# Nanobody edits at the surface of a YdhG-like protein

The starting design is a 122-residue nanobody that sits mostly against loops of its target, a YdhG-like domain-containing protein.

Target sequence: MAIEHSELMAELSSLNCRTNFTIKKITEYMLPELKEPIYLHGADKDCQLVIRPAYEVFLADLSELEGVKHKEGYFHNNEMTRFPKRVQKSLNGIHYGLAFKFSDKEAVKRFINRLISIINGG

Starting design: EVQLVESGGGVVQPGRSLRLSCAASGFTYSNSDMHWVRQAPGKGLEWIGNIDYEGDTLYNPSLKSLVTISRDDSTNTLYLQMNSLRAEDTAIYYCARTAFIPDSENRFRLYWGKGTLVTVSS

Structure prediction before any mutation:
Amino acid sequence: MAIEHSELMAELSSLNCRTNFTIKKITEYMLPELKEPIYLHGADKDCQLVIRPAYEVFLADLSELEGVKHKEGYFHNNEMTRFPKRVQKSLNGIHYGLAFKFSDKEAVKRFINRLISIINGG
Amino acid sequence: EVQLVESGGGVVQPGRSLRLSCAASGFTYSNSDMHWVRQAPGKGLEWIGNIDYEGDTLYNPSLKSLVTISRDDSTNTLYLQMNSLRAEDTAIYYCARTAFIPDSENRFRLYWGKGTLVTVSS
């Protein structure tokens, strides 16, 4: 079972994540009380949250959360402008991050709370 | 084979500084992103920061004023400078490497060092 895009947006809002912009299928959110963005990508039940690739050292921790799944590899999208670029096989750099899918709003809450804890060290 | 070996840990007095090293072998070091992570006794992993292959750094906001990550591509060595050490900085410190896999799907692999223990004690 996968969360709907509208449900994911509602849960991020209830967690006090604030939106900066929406361009195409990308919405930039700011984590509460932090200068750290995350991105919501997609539509309908084909949606995901994308986090900064620097947090890849916590993939196991984040992926073990109930209802949370990491999509293998990096997700690339030019609208994730606060994330770094990485040159792929082509010479053009594209912004990239780590994409996660969620079964329900409780999975989103678990994920966001764990991510905030990781960033704050505790 | 990929190897990451941390060194420089030990017992240090509060208020002092310490530089940890991570010696890397078995891969193209200049083309890798590198990370520092720590784990205090009985606690989860805490992100310190990373340095990308271009030398750009990103830090845990709560540690930013206390730590500096650097790399020396000529010696394949990653460094962590820690200042004003406190008892809560007692932890096992790990380095990690992200290896970009150049085939399809933008896959990557994460490699961990064995860790080095830092004990901050009067």

The binder's framework residues Val37, Leu45, Trp47 and Trp112 cover a hydrophobic patch formed by target Tyr55, Val57 and Phe58. All three binding loops (CDRs) touch the target, with Asp33 in CDR1 forming a salt bridge to target Arg86. Numbering is sequential along each chain and follows no antibody scheme.

All structures and outcomes here are computed rather than measured, so real binding may differ. Each design is compared with the parent sequence, meaning the best one so far.

## CDR2 and CDR3 against the target

Q: Suppose we introduce N50R. What happens to binding?

A: Predicted binding decreases sharply, and the edit is dropped. Asn50 in CDR2 rests against target Ala54, whereas the arginine design cannot be placed reliably on the target. A long, charged side chain may not fit here.

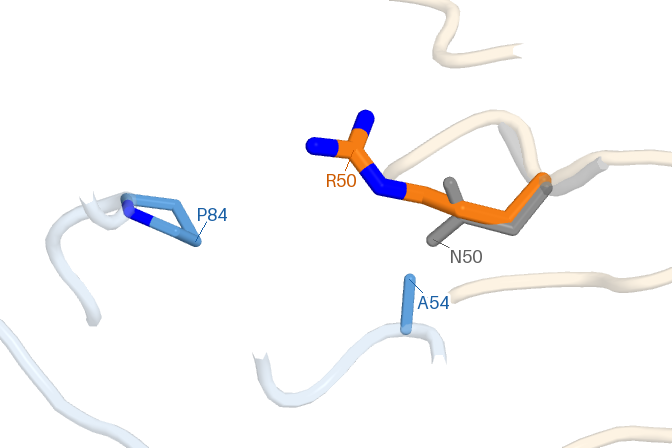
N50R laid onto the parent's pose near target Ala54 and Pro84, with the old side chain gray, the new one orange and target residues blue. Here and below, any dashes link polar atoms that lie close in one sampled model; the description keeps to bonds found in a majority of the models.

Q: Does binding rise after F108G?

A: Yes, it is predicted to rise, and this becomes the parent sequence. Phe108 in CDR3 touches target Glu56, Leu59, Gly73, Tyr74 and Leu98, while glycine makes no lasting contact. However, binder Trp47 now reaches target Ile119, and binder Phe100 reaches target His76. Removing the ring may let the rest of the interface settle.

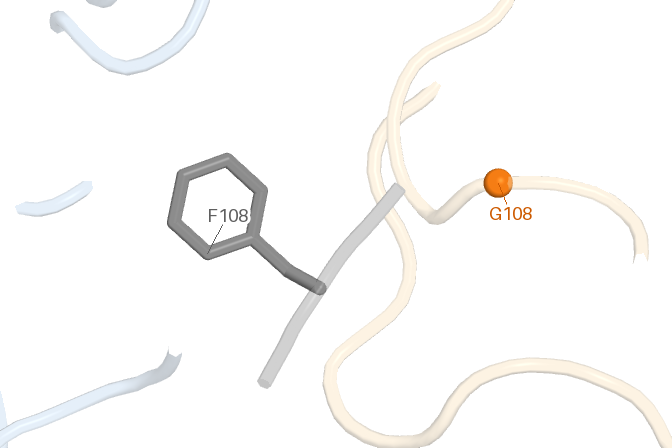
F108G, with the old binder laid onto the new pose.

Q: Does the F100Y/N106Y design hold the target more tightly?

A: Seemingly yes; its modelled grip is far tighter, and both edits carry forward. In CDR3, Tyr100 keeps phenylalanine's contacts with target Tyr74, His76, Arg86 and Tyr96, loses Gln88 and adds a hydrogen bond to His76. Binder position 106 has no stable contact before or after. The new bond plausibly helps, but neither edit is tested alone.

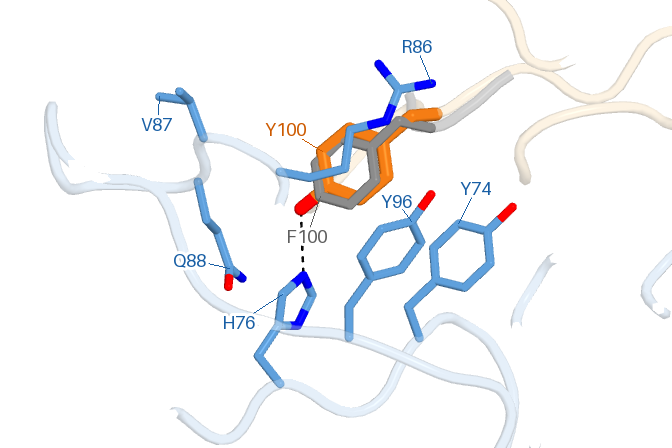
F100Y among target Tyr74, His76, Arg86 and Tyr96.

## Around target Pro84 and Arg86

Q: What happens to binding if we introduce E54D/L58F?

A: Computed binding decreases greatly, so the parent sequence stays. In CDR2, position 54 remains off the target, while position 58 trades target Tyr55 for Pro84. The pose shifts, and binder Asp33 loses its salt bridge to target Arg86 and approaches target Glu56. Exchanging attraction for repulsion probably contributes.

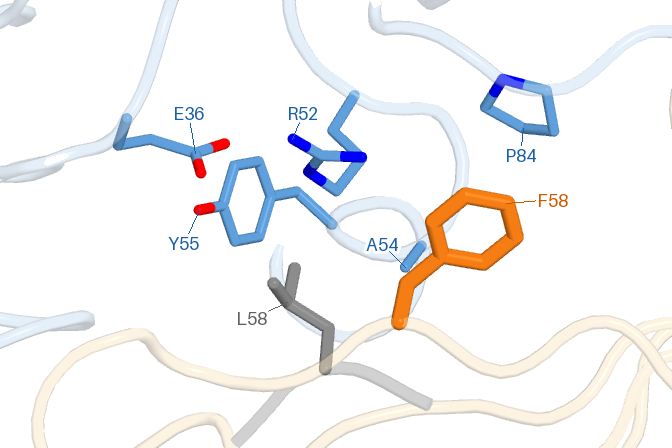
L58F with target Arg52, Tyr55 and Pro84.

Q: Does binding rise after D33N/Y53V?

A: No, it is expected to fall, and the pair is set aside. Binder Asn33 keeps aspartate's hydrogen bond to target Tyr96 but lacks the charge to pair with Arg86. In CDR2, Val53 loses both tyrosine's packing on target Arg86 and its hydrogen bond to the Lys85 backbone. Both edits thus remove links to one target loop.

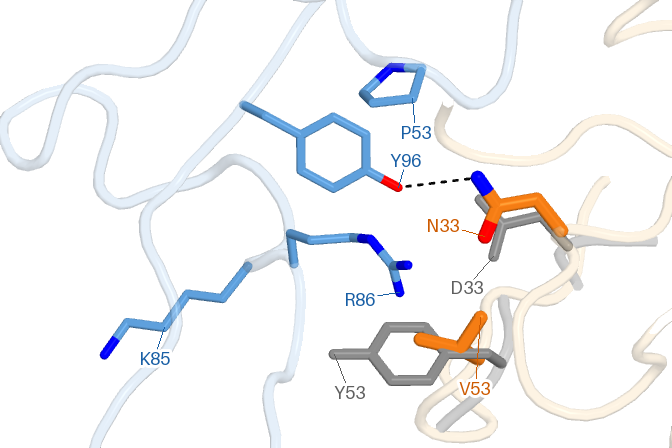
D33N/Y53V with target Pro53, Lys85, Arg86 and Tyr96.

Q: Does the Y53F/Y100F design hold on more tightly?

A: Seemingly not; its predicted grip is far looser, and both tyrosines stay. Binder Phe53 still touches target Arg86 but cannot hydrogen-bond to the Lys85 backbone. Binder Phe100 keeps most of its neighbours but loses target His76. The hydroxyl groups appear to matter in this arrangement, though their separate shares are unknown.

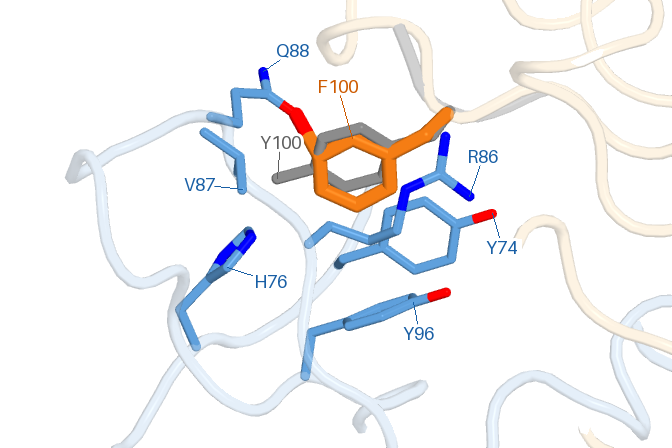
Y100F among target Tyr74, His76, Arg86, Gln88 and Tyr96.

Q: Suppose we introduce D33N/E54D/D56E. What happens to binding?

A: It decreases steeply in the prediction, and the edits are discarded. Binder Asn33 again keeps the bond to target Tyr96 and gives up the Arg86 salt bridge. Binder positions 54 and 56 make no lasting contact in either form. The lost charge is a likely factor, but the contacts do not explain the size of the drop.

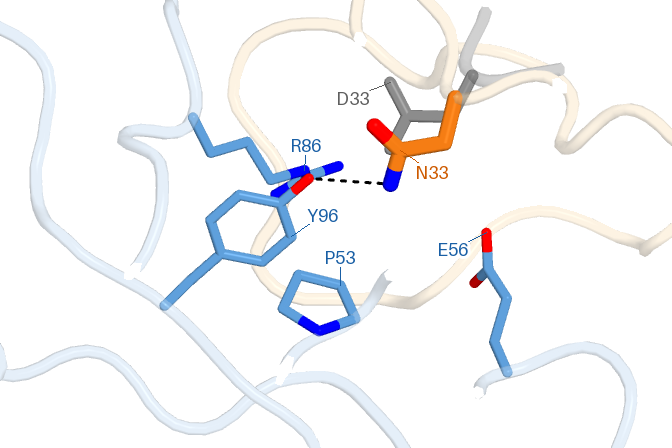
D33N with target Pro53, Glu56, Arg86 and Tyr96.

Q: Does binding rise after M34S/E105D?

A: No, modelled binding falls, and the parent sequence stands. Position 34 in CDR1 has no stable target contact either way, and position 105 in CDR3 goes from none to grazing target Gly73, Tyr74 and His76. Elsewhere, binder Asp33, Tyr53 and Tyr100 lose their polar links to target Arg86, Lys85 and His76, respectively, suggesting an indirect effect on loop shape.

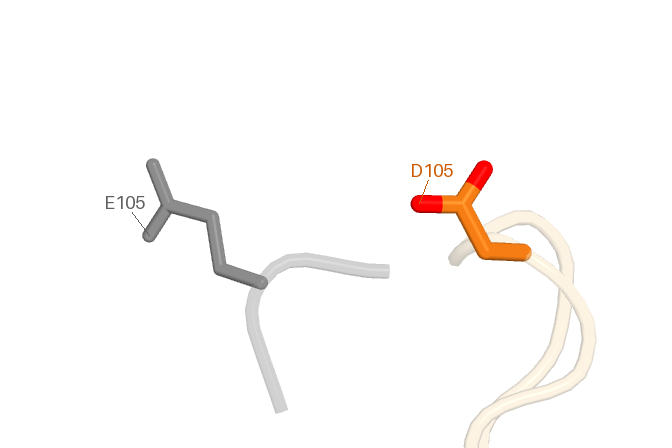
E105D, with the old binder laid onto the new pose.

Q: Does the D33N/M34S/Y53V design hold the target more tightly?

A: Seemingly yes; its predicted grip tightens, and it becomes the parent sequence. Binder position 33 leaves target Arg86 and Tyr96 to hydrogen-bond with Glu56 and the Pro53 backbone. Binder position 53 moves from target Lys85 and Arg86 to Tyr96, while binder Asp52 and Glu54 meet target Pro84.

D33N/Y53V lowers predicted binding without M34S, so Ser34 makes the difference in this combination despite having no steady contact itself. This position usually faces a nanobody's core, where a smaller residue may let CDR1 reposition.

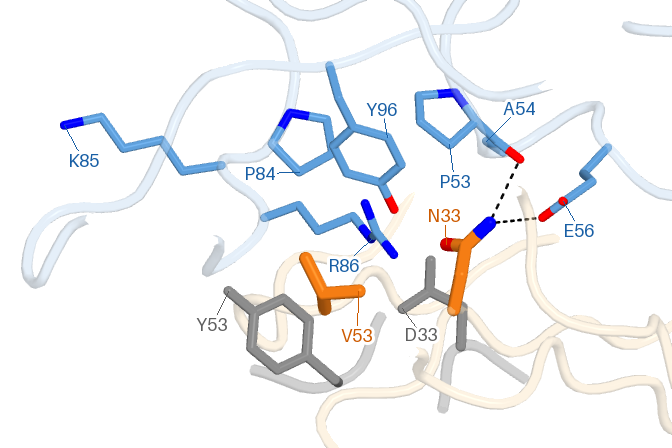
D33N/Y53V with target Pro53, Glu56, Pro84, Arg86 and Tyr96.

## The CDR1 edge and the CDR3 loop

Q: What happens to binding if we introduce N31D?

A: Predicted binding stays about the same, and the edit is not kept. Binder Asn31 no longer bonds to target Arg86 in this parent sequence, and aspartate finds no stable partner either. The added charge seems to go unused.

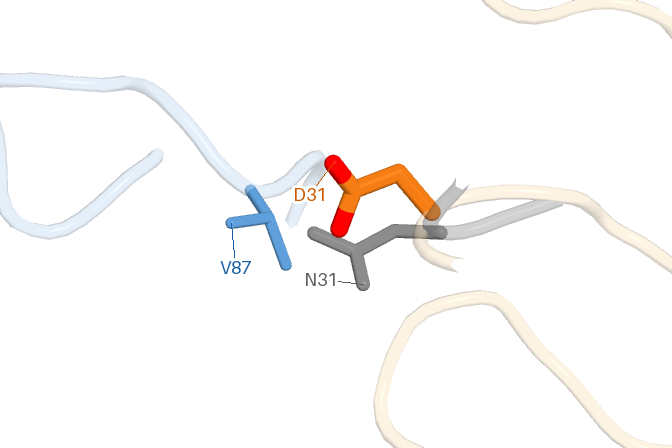
N31D near target Val87.

Q: Does binding rise after D103E?

A: No, computed binding stays roughly flat, so binder Asp103 remains. It lies against target Lys89 and makes a backbone hydrogen bond with Gln88, whereas the longer glutamate only brushes Lys89. New contacts from binder Tyr100 and Glu105 to target Arg86 may compensate.

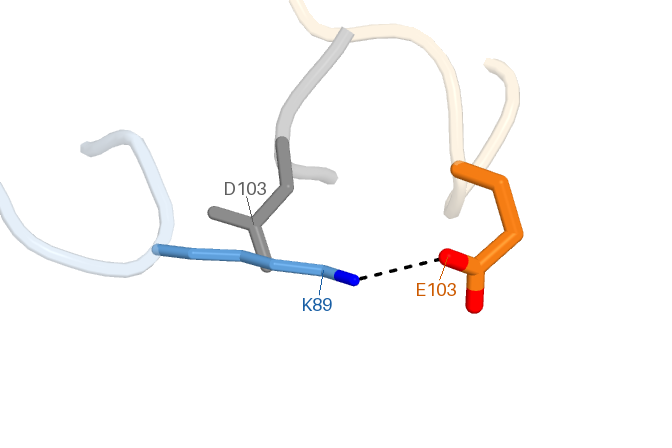
E103 replacing Asp103 (D103E) near target Lys89, with the old binder laid onto the new pose.

Q: Does the Y100F/E105P design hold on more tightly?

A: Seemingly not; its modelled grip stays similar, and neither edit is kept. Binder position 100 exchanges packing and a hydrogen bond at target Val87 for packing on Tyr74, Arg86 and Tyr96. The backbone of binder position 105 switches its bond from target Tyr74 to Arg86. CDR3 appears to have alternative arrangements of similar worth.

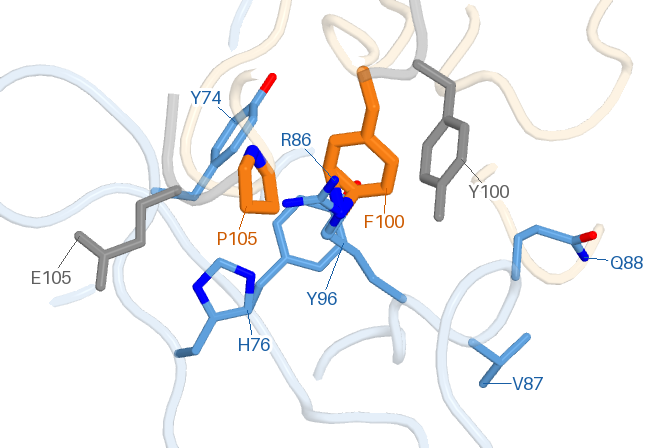
Y100F/E105P with target Tyr74, Arg86, Val87 and Tyr96.

Q: Suppose we introduce S104R/L110N. What happens to binding?

A: A large decrease is predicted, and both edits are dropped. Binder Ser104 bonds through its backbone to target Arg86, which Arg104 merely grazes. Binder Asn110 keeps leucine's contact with target Val57 and adds a bond to the Glu56 backbone, but the pose shifts and binder Trp47 loses target Ile119. Charge repulsion or a polar group on the hydrophobic patch could be responsible.

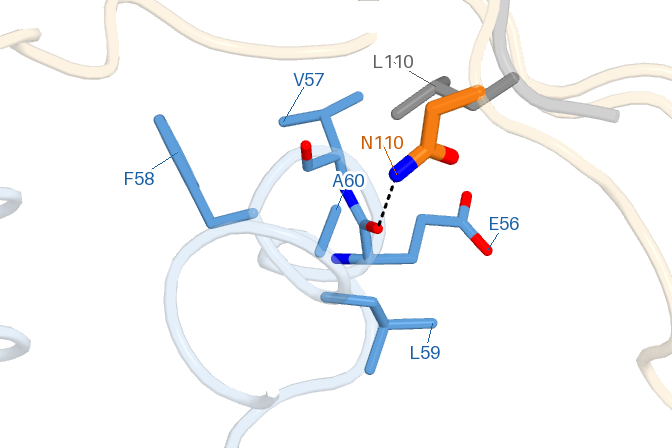
L110N near target Glu56, Val57 and Phe58, with the old binder laid onto the new pose.

Q: Does binding rise after S104L?

A: No, it is expected to stay about level, and serine is retained. Binder Leu104 loses the backbone bond to target Arg86, while binder Arg107 switches its salt bridge from target Glu56 to Glu72. The bond at position 104 looks dispensable, so its loss alone is unlikely to explain the previous design.

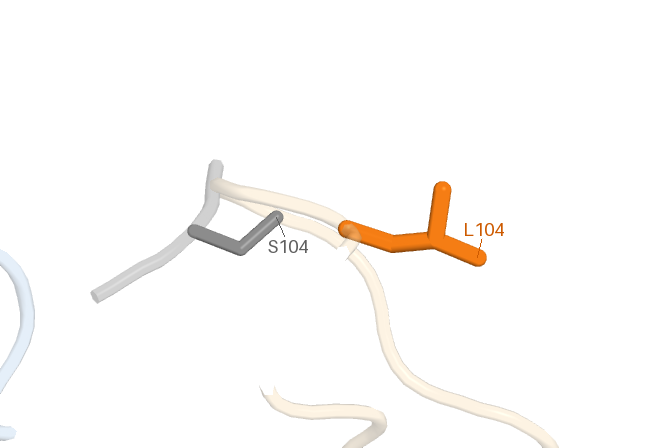
S104L, with the old binder laid onto the new pose.

## CDR1 and CDR2 beside target Tyr96

Q: Does the V53F design hold the target more tightly?

A: Seemingly not; its computed grip loosens greatly, and valine stays. Binder Val53 sits against target Tyr96, whereas phenylalanine lies on Lys85 and Arg86. Binder Asn33 and Trp47 also lose their hydrogen bonds to the target. A ring served here alongside Asp33 and Met34, but it seems to disrupt the rearranged interface.

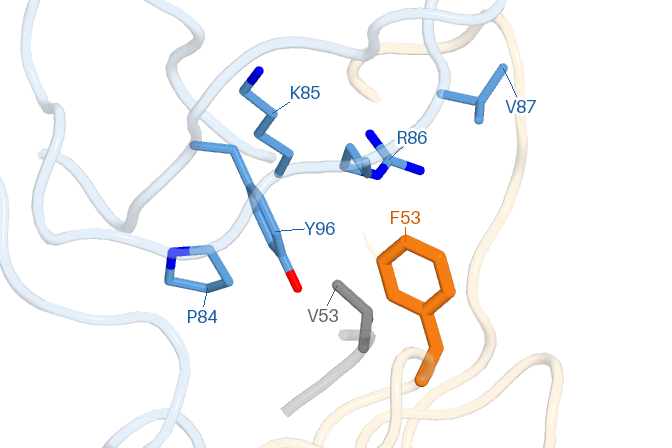
V53F with target Pro84, Lys85, Arg86 and Tyr96.

Q: What happens to binding if we introduce N33P/Y106S?

A: Predicted binding hardly moves, and the parent sequence is unchanged. Binder Pro33 lacks asparagine's hydrogen bonds and only skims target Glu56 and Tyr96. Binder position 106 lightly touches target Gly73 and Tyr74 either way. New bonds from binder His35 to target Glu56 and binder Tyr100 to target Arg86 may offset the losses.

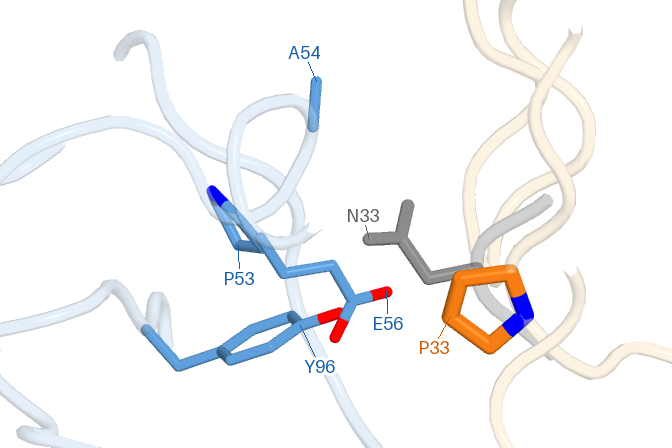
N33P with target Pro53, Ala54, Glu56 and Tyr96.

## The interface as a whole

The best design carries D33N/M34S/Y53V/F100Y/N106Y/F108G. It is predicted to bind far better than the starting design, and its interface is modelled with confidence.

Final design: EVQLVESGGGVVQPGRSLRLSCAASGFTYSNSNSHWVRQAPGKGLEWIGNIDVEGDTLYNPSLKSLVTISRDDSTNTLYLQMNSLRAEDTAIYYCARTAYIPDSEYRGRLYWGKGTLVTVSS

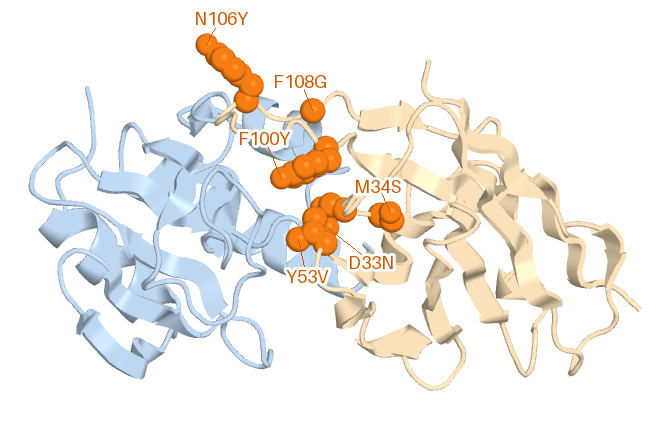
The final complex, with the target pale blue, the binder pale orange and side chains that differ from the start as orange spheres.

The predictions favor hydrophobic cover for target Tyr55, Val57, Phe58 and Ile119, supplied by binder Leu45, Trp47, Leu110 and Trp112. Beside this patch, binder His35 and Asn50 fit against target Ala54. Binder Asn33, Thr98 and Arg107 give target Glu56 polar partners, although the bonds from Asn33 and Arg107 appear replaceable.

In the binder's loops, the predictions favor Asn33, Ser34 and compact Val53 as a set, glycine over phenylalanine at 108, and an aromatic ring at 100 facing the target's Arg86 loop. Binder positions 31, 103 and 104 tolerate the single edits tried.

They disfavor arginine at binder position 50, phenylalanine in place of Val53, and the pairs E54D/L58F and S104R/L110N. Giving up the Asp33 salt bridge is favored only in the combination that rebuilds the contacts around it, so an edit is best judged together with its neighbours.